# Reshaping a minibinder against dTDP-fucosamine acetyltransferase

The target, a bacterial dTDP-fucosamine acetyltransferase: MLVRVAQSTDIEMMFDIRTSVTENHQSREEIAELGITPESIAATLATDCCAWIAELAGQSVGFAIANATEATIFGIFVLPKFEGQGAGRALMQAAETWLWSQGLDEIWLLTGNDPSLRAYGFYQHLDWLLTEVVAEGEYAGEAKFTKRRQPCELAS

The starting minibinder, 65 residues long: MSLKLGENFELSEKQVKILKKAYRKGMSVEQLYFMIGMPYGSPSKLDKETKKEIIKKLRKALKEN

Predicted structure:
């Protein structure tokens, strides 16, 4: 599994992956209605964001996007037929490492508050901690996961 | 029909329907906030108070039937 920083020439492939996932799926038409296009993503990636591509045997199988100012990973997507082969873990590791390199000590992400989603177990297996649940109704709300940089390598 | 989130920030009825669908499928309010802000540059360019106000209004609207 190879992970690399995404470039502007990868944006169309990122859209192909985004619209091919099963969980949290949105069509190109739906995201275009929200103003999310290759052009607007190119502009976003030129700011305080970074994105990564996961490759398996020369094929792009997933991507992730993080924002340093917000200290968050706000997108991770893997093609369904390549799920369970380590792409998600590799993408998360790249995003986490990059966020630490930006001088952050704590990062977070939000997901739907549904423990049956694969995402819940996925983050827990990556040593993210569930730190907040906005409970309202049965499945309404949000779950916040956090992770701290390991400071033992840094002299104090 | 539209959702006014701020003085210069309004979502069409069609956009609101798309966001409600995504919210019910498990996307967080903050993920949806970043999605609707991407076309106007980074959503993190707004000050913290403005972001909190927008997210609060969006959360209320997404929880309505």
């Amino acid at each position: 599994m190879l992970v690399r920083v995404a470039q502007s020439t990868d944006i169309e492939m990122m859209f192909d992956i985004r619209t091919s996932v099963t969980e949290n799926h949105q069509s190109r038409e739906e995201i275009a209605e929200l103003g999310i296009t290759p052009e607007s993503i190119a502009a976003t990636l030129a700011t305080d964001c970074c994105a990564w591509i996961a490759e398996l045997a020369g094929q792009s199988v997933g991507f992730a996007i993080a924002n340093a100012t917000e200290a968050t990973i706000f997108g991770i997507f893997v093609l369904p037929k390549f799920e369970g082969q380590g792409a998600g873990r590799a993408l998360m590791q790249a995003a986490e490492t990059w966020l630490w390199s930006q001088g952050l000590d704590e990062i977070w992400l939000l997901t739907g508050n549904d423990p049956s989603l694969r995402a819940y177990g996925f983050y827990q297996h990556l040593d993210w901690l569930l730190t907040e649940v906005v409970a309202e109704g049965e499945y309404a709300g949000e779950a916040k996961f956090t992770k701290r940089r390991q400071p033992c390598e840094l002299a104090s | 029909m539209s959702l006014k989130l701020g003085e210069n920030f309004e979502l069409s009825e069609k956009q609101v329907k798309i966001l409600k669908k995504a919210y019910r499928k498990g996307m967080s309010v903050e993920q949806l906030y970043f999605m609707i802000g991407m076309p106007y540059g980074s959503p993190s360019k707004l000050d913290k108070e403005t972001k909190k106000e927008i997210i609060k209004k969006l959360r209320k609207a997404l929880k309505e039937n």

The binder's first helix lay against the target's E30, E33 and L34, two acidic residues and a hydrophobic one. Its second helix met a largely nonpolar stretch of the target that included I36, I41, F74, W108 and L110, while its third formed salt bridges with target E70 and E142.

All structures and binding effects here were predicted by computation, not measured. Each design was made from the best one so far, the incumbent, and compared with it.

## 1. Q15H

Q15H, in the first helix, diminished predicted binding. The glutamine had hydrogen-bonded to the backbone of target E33 and rested against E33 and L34. Histidine yielded no reliable pose, so a poor fit for its rigid ring is only a guess. Glutamine stayed.

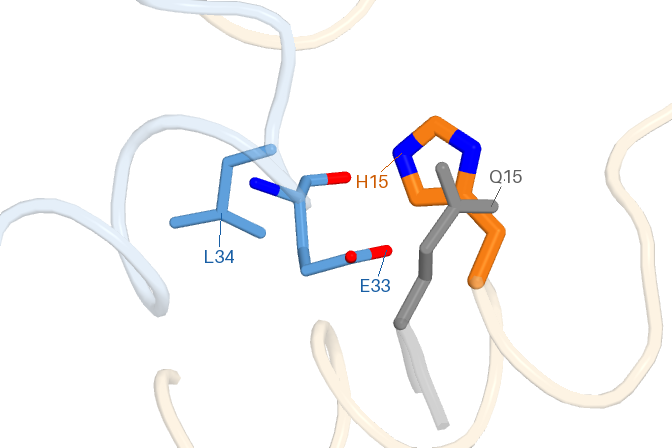
Q15H beside target E33 and L34, with the old side chain gray, the new one orange and target residues blue. Only one of the repeated predictions is pictured each time, with dashes for its possible hydrogen bonds; the text follows the consensus of the predictions, so the two can differ.

## 2. P39A

After P39A, predicted affinity improved greatly over the incumbent. Proline, in the second helix, had touched target G35. Alanine reached both G35 and I36, and the backbone of neighboring binder M38 gained a hydrogen bond to target S40. Proline constrains the backbone and lacks an amide hydrogen, so replacing it may have let the helix settle against the target. This design became the incumbent.

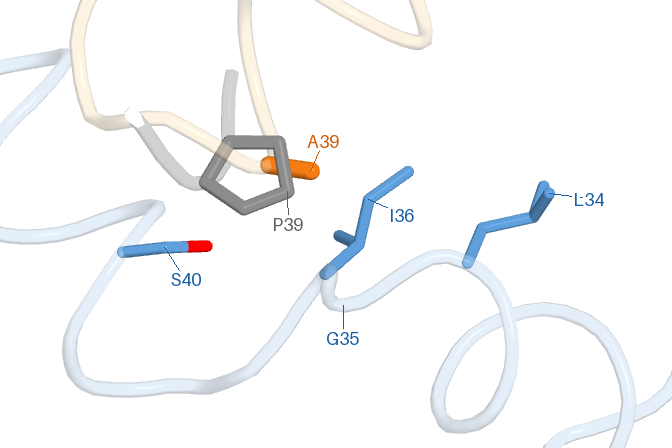
P39A with target L34, G35, I36 and S40.

## 3. I18W

With I18W in place, the binder was predicted to fall far short of the incumbent. This first-helix isoleucine had nestled against target E30, E33 and L34. The variant could not be placed with confidence, perhaps because tryptophan was too bulky for that space, and it was dropped.

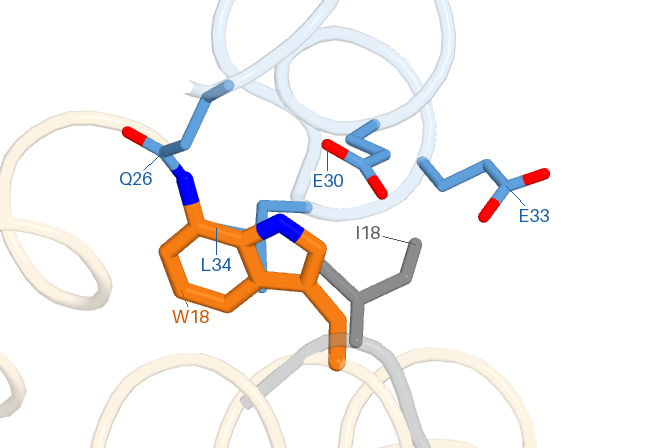
I18W with target Q26, E30, E33 and L34.

## 4. G41N

When G41N was made, modelled affinity fell. The loop glycine had only grazed target S40, A43, T44 and T47, whereas asparagine leaned on A43 and used its backbone to hydrogen-bond with T44. These added contacts do not explain the decline, but the loop may need glycine's unusual backbone freedom. Glycine was kept.

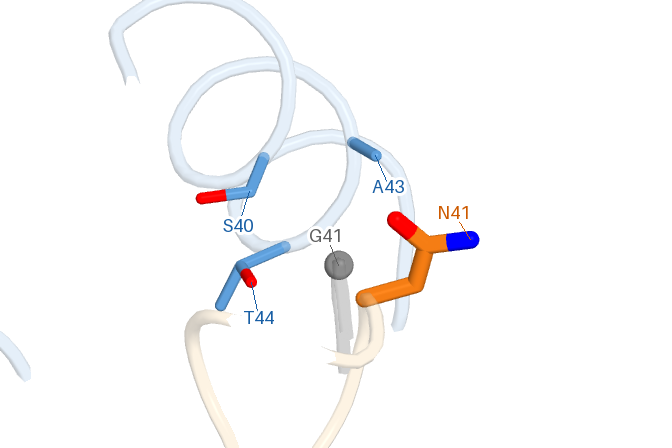
G41N near target S40, A43 and T44.

## 5. G41V

G41V, at the same loop position, sharply diminished predicted binding and was also rejected. No dependable pose emerged. Valine branches close to the backbone and tolerates glycine-like conformations even less than asparagine does, which could account for the larger loss.

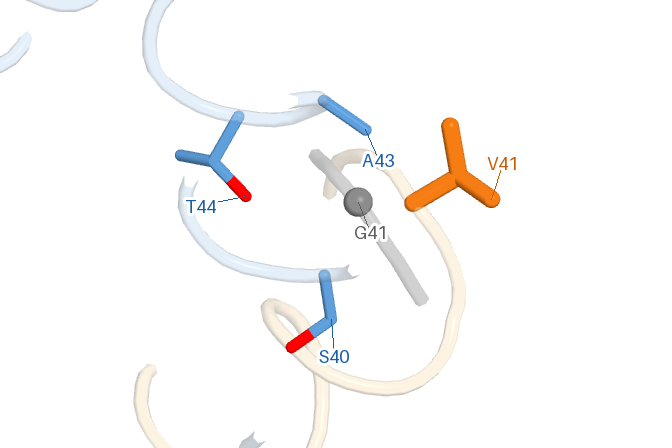
G41V near target S40, A43 and T44.

## 6. E30H

With E30H in the binder's second helix, computed affinity improved over the incumbent. Glutamate had lain against target W108 and L110, and histidine added T72 and Y139. Elsewhere, binder S28 gained a hydrogen bond to the backbone of target L110 and a contact with T111, while binder I55 met target E138. A ring probably suited this aromatic, largely nonpolar patch better than a negative charge did. H30 was carried forward.

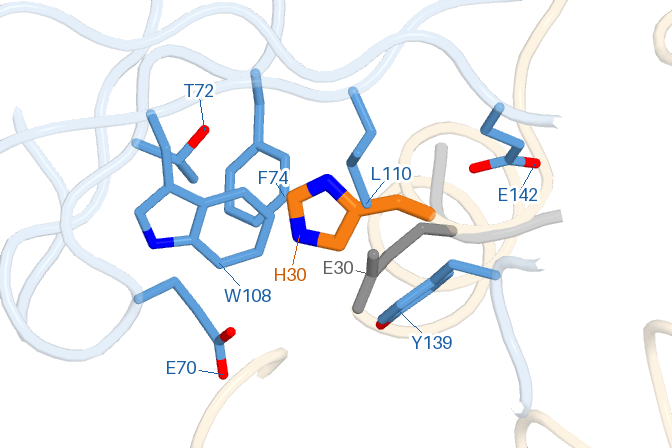
Binder E30H among target T72, F74, W108, L110 and Y139.

## 7. L46D

Carrying L46D, the binder roughly matched the incumbent in predicted binding. Neither residue made lasting contact with the target from this loop position, which may be why so large a chemical change mattered so little. Leucine remained.

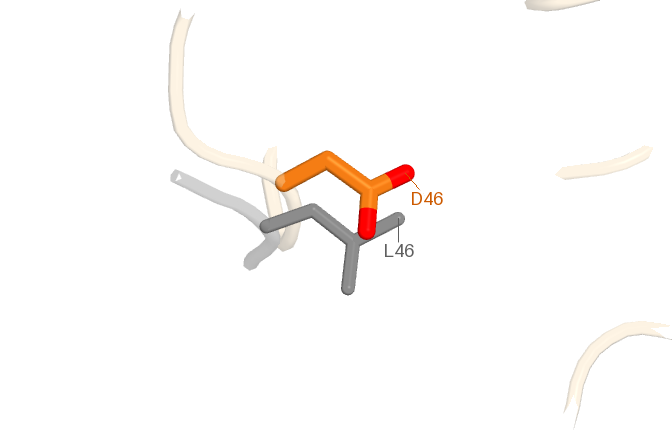
L46D, with no target residue close enough to draw.

## 8. S42I

When S42I was made, expected affinity was essentially preserved. The loop serine had brushed target T44 and T47. Isoleucine found no steady partner, and binder P43 lost its contact with target T44, suggesting that these contacts contributed little. The incumbent stood.

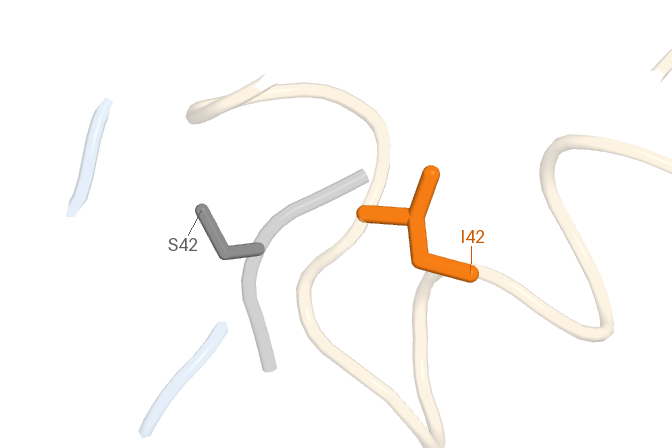
S42I, with the old binder laid onto the new pose and no target residue close enough to draw.

## 9. I18H

Back in the first helix, I18H greatly diminished predicted binding. Histidine still touched target E30 and L34, and even hydrogen-bonded to Q26. However, it lost contact with target E33, and the salt bridge from binder K21 to target E30 disappeared. Together with I18W, this suggested a spot better suited to a compact aliphatic side chain than to a ring. Isoleucine stayed.

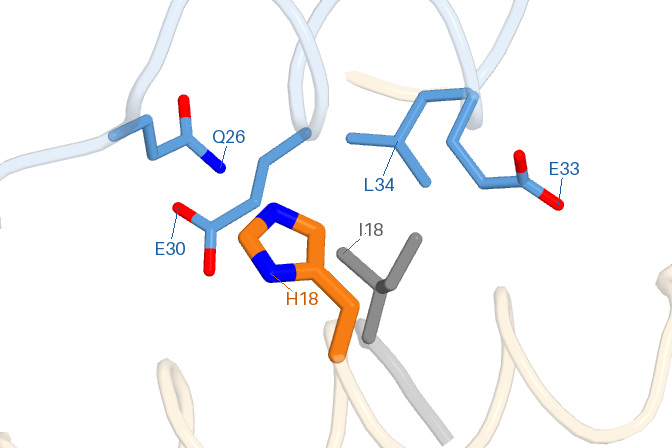
I18H with target Q26, E30, E33 and L34.

## 10. Q15S

After Q15S, modelled affinity remained near the incumbent's. Serine kept the hydrogen bond to the backbone of target E33 but gave up glutamine's packing. Binder S12 gained a hydrogen bond to target E33 as binder K14 lost its salt bridge there, and binder M27 and M35 lost touch with target N24 and Q26, respectively. Since serine was tolerated and histidine was not, the hydrogen bond from position 15 may matter more than its packing. The substitution was not adopted.

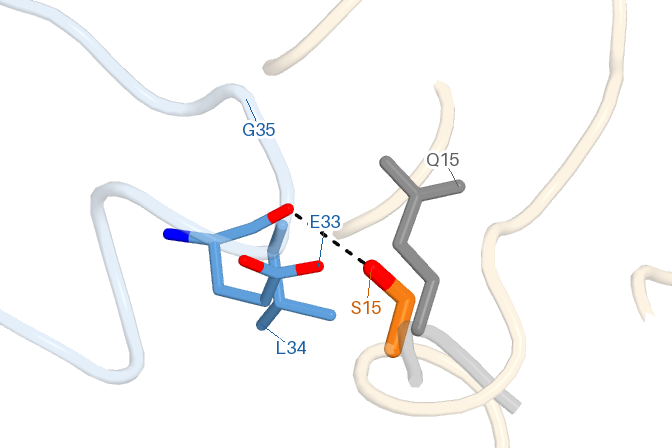
Q15S beside target E33, L34 and G35.

## 11. A39D

With A39D in place, the binder was predicted to underperform the incumbent. Aspartate touched target G35 but no longer I36. The hydrogen bond from binder M38 to target S40 vanished, as did the contact between binder P43 and target T44. Like proline, a charged side chain seemed to hinder the close fit that alanine allowed, and A39 was retained.

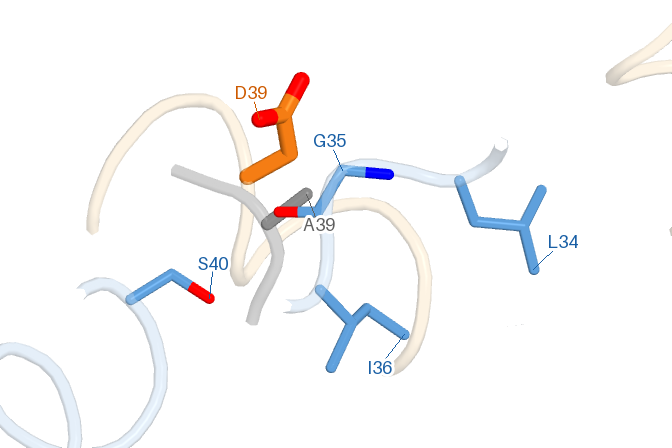
A39D with target L34, G35, I36 and S40.

## 12. Y23G, K25R, G26S and A39L

When Y23G, K25R, G26S and A39L were combined, predicted affinity plunged. In the first helix, Y23 had lacked a steady partner and K25 had only skimmed target N24, H25 and L117. Binder G26, in the following loop, had shared a backbone hydrogen bond with target G112, and binder A39 had fitted against target G35 and I36.

The variant gave no trustworthy pose and was discarded. Glycine might have loosened the helix, or leucine crowded the target, but no single substitution can be blamed.

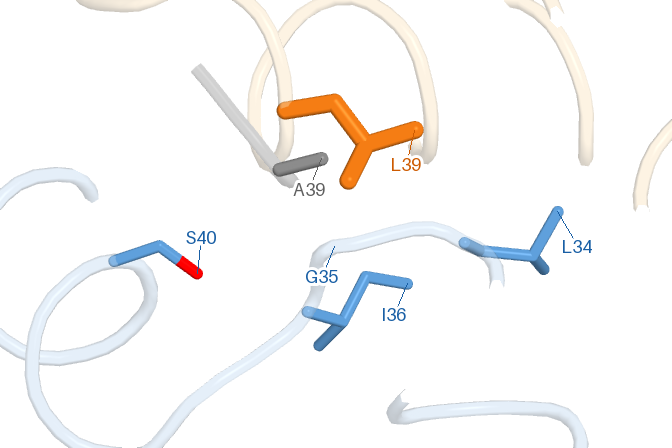
A39L with target L34, G35, I36 and S40, the variant laid onto the earlier design's pose.

## 13. I18F, S28M, F34I and I55F

Together, I18F, S28M, F34I and I55F severely diminished computed binding. All replaced interface residues: binder I18 had met target E30, E33 and L34, loop residue S28 had hydrogen-bonded to target L110, second-helix F34 had touched target N67 and F74, and third-helix I55 had touched target E138 and Y139. Another ring at position 18 was a plausible cause, but with several changes and no reliable pose, that remained uncertain. None was kept.

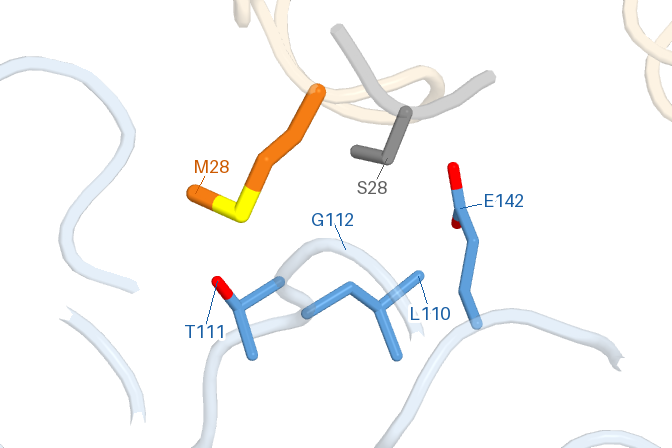
S28M with target L110, T111, G112 and E142.

## 14. Q31R

After Q31R, predicted affinity stayed about level with the incumbent's. The second-helix glutamine had lightly brushed target F74, L110 and T111. Arginine pressed against target F74 and F77 but brought its positive charge near target R18, while binder S28 and M35 lost contact with target E142 and L34, respectively. Gains and costs may have cancelled, and glutamine remained.

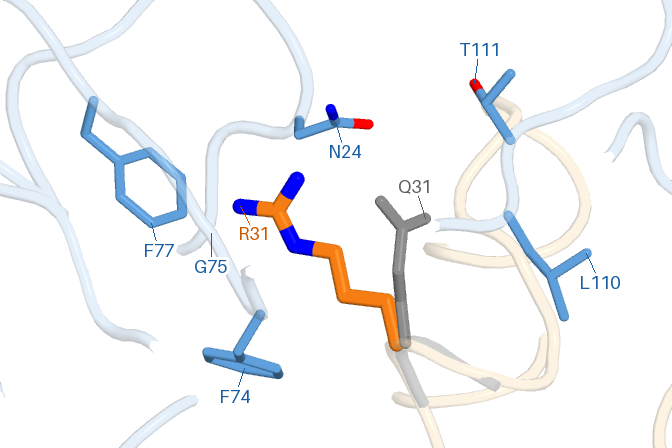
Q31R near target F74, F77, L110 and T111.

## 15. S12K

With S12K in place, the binder was expected to bind about as well as the incumbent. The loop serine had only just reached target E33, and lysine held no stable contact. Binder S44 gained a hydrogen bond to target N67, possibly offsetting the loss of binder K14's salt bridge to target E33 and binder M35's contact with target L34. Serine stayed.

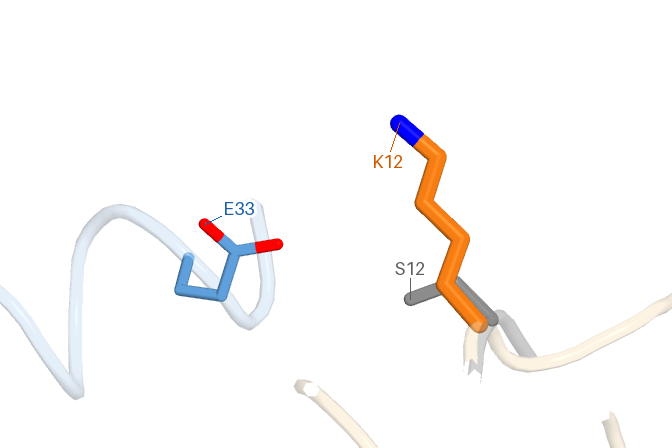
S12K near target E33.

## 16. H30F, M35Q, S42I and K51R

When H30F, M35Q, S42I and K51R were made together, predicted affinity climbed. In the second helix, F30 kept histidine's partners, added target F74 and L109, and hydrogen-bonded through its backbone to target E142. Binder Q35 preserved methionine's contacts with target L34 and I36 while forming a hydrogen bond to Q26. Binder I42 had no steady partner, and R51 maintained lysine's salt bridge to target E70. Binder S28 lost its hydrogen bond to target L110, and binder P43 its contact with target T44.

Fuller nonpolar packing at position 30 and a polar partner for target Q26 are both plausible explanations, though neither was isolated. S42I alone had made little difference. All four substitutions were kept.

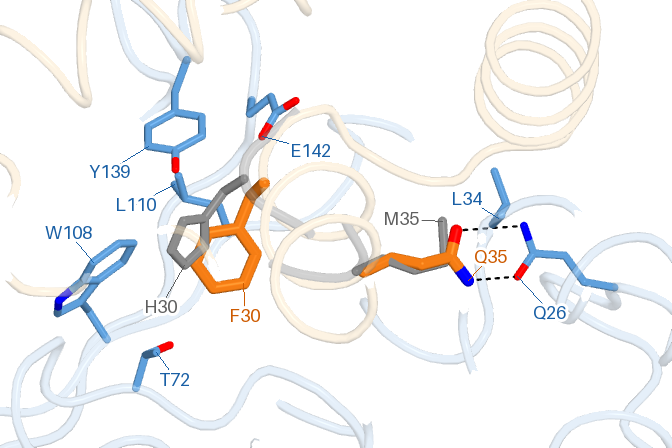
H30F and M35Q with target Q26, L34, T72, W108, L110, Y139 and E142.

## What this target wants from a binder

Design 16 was the best overall, with a confidently modelled interface and far better predicted binding than the start. It differed from the starting binder by E30F, M35Q, P39A, S42I and K51R.

Its sequence: MSLKLGENFELSEKQVKILKKAYRKGMSVFQLYFQIGMAYGIPSKLDKETRKEIIKKLRKALKEN

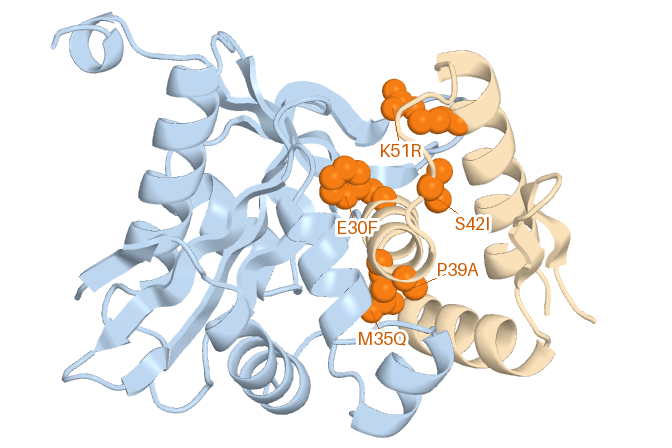
The final complex, with the target pale blue, the binder pale orange and side chains that differ from the start as orange spheres.

In the binder's second helix, the predictions favored an aromatic ring at position 30, facing target W108, L110 and Y139, and a small alanine at 39, against target G35 and I36. Binder F34 and M38 supplied further hydrophobic contact with target F74, and Q35 offered a hydrogen bond whose separate value was untested.

In the first helix, they favored isoleucine at 18 and a hydrogen-bonding glutamine or serine at 15. Positive side chains at binder positions 14, 21 and 51 paired with target E33, E30 and E70, although the first of these bridges appeared dispensable. Substitutions at loop positions 12, 42 and 46 made little difference.

The predictions argued against rings at binder position 18, histidine at 15, glutamate at 30, proline or aspartate at 39, and replacing the loop glycine at 41.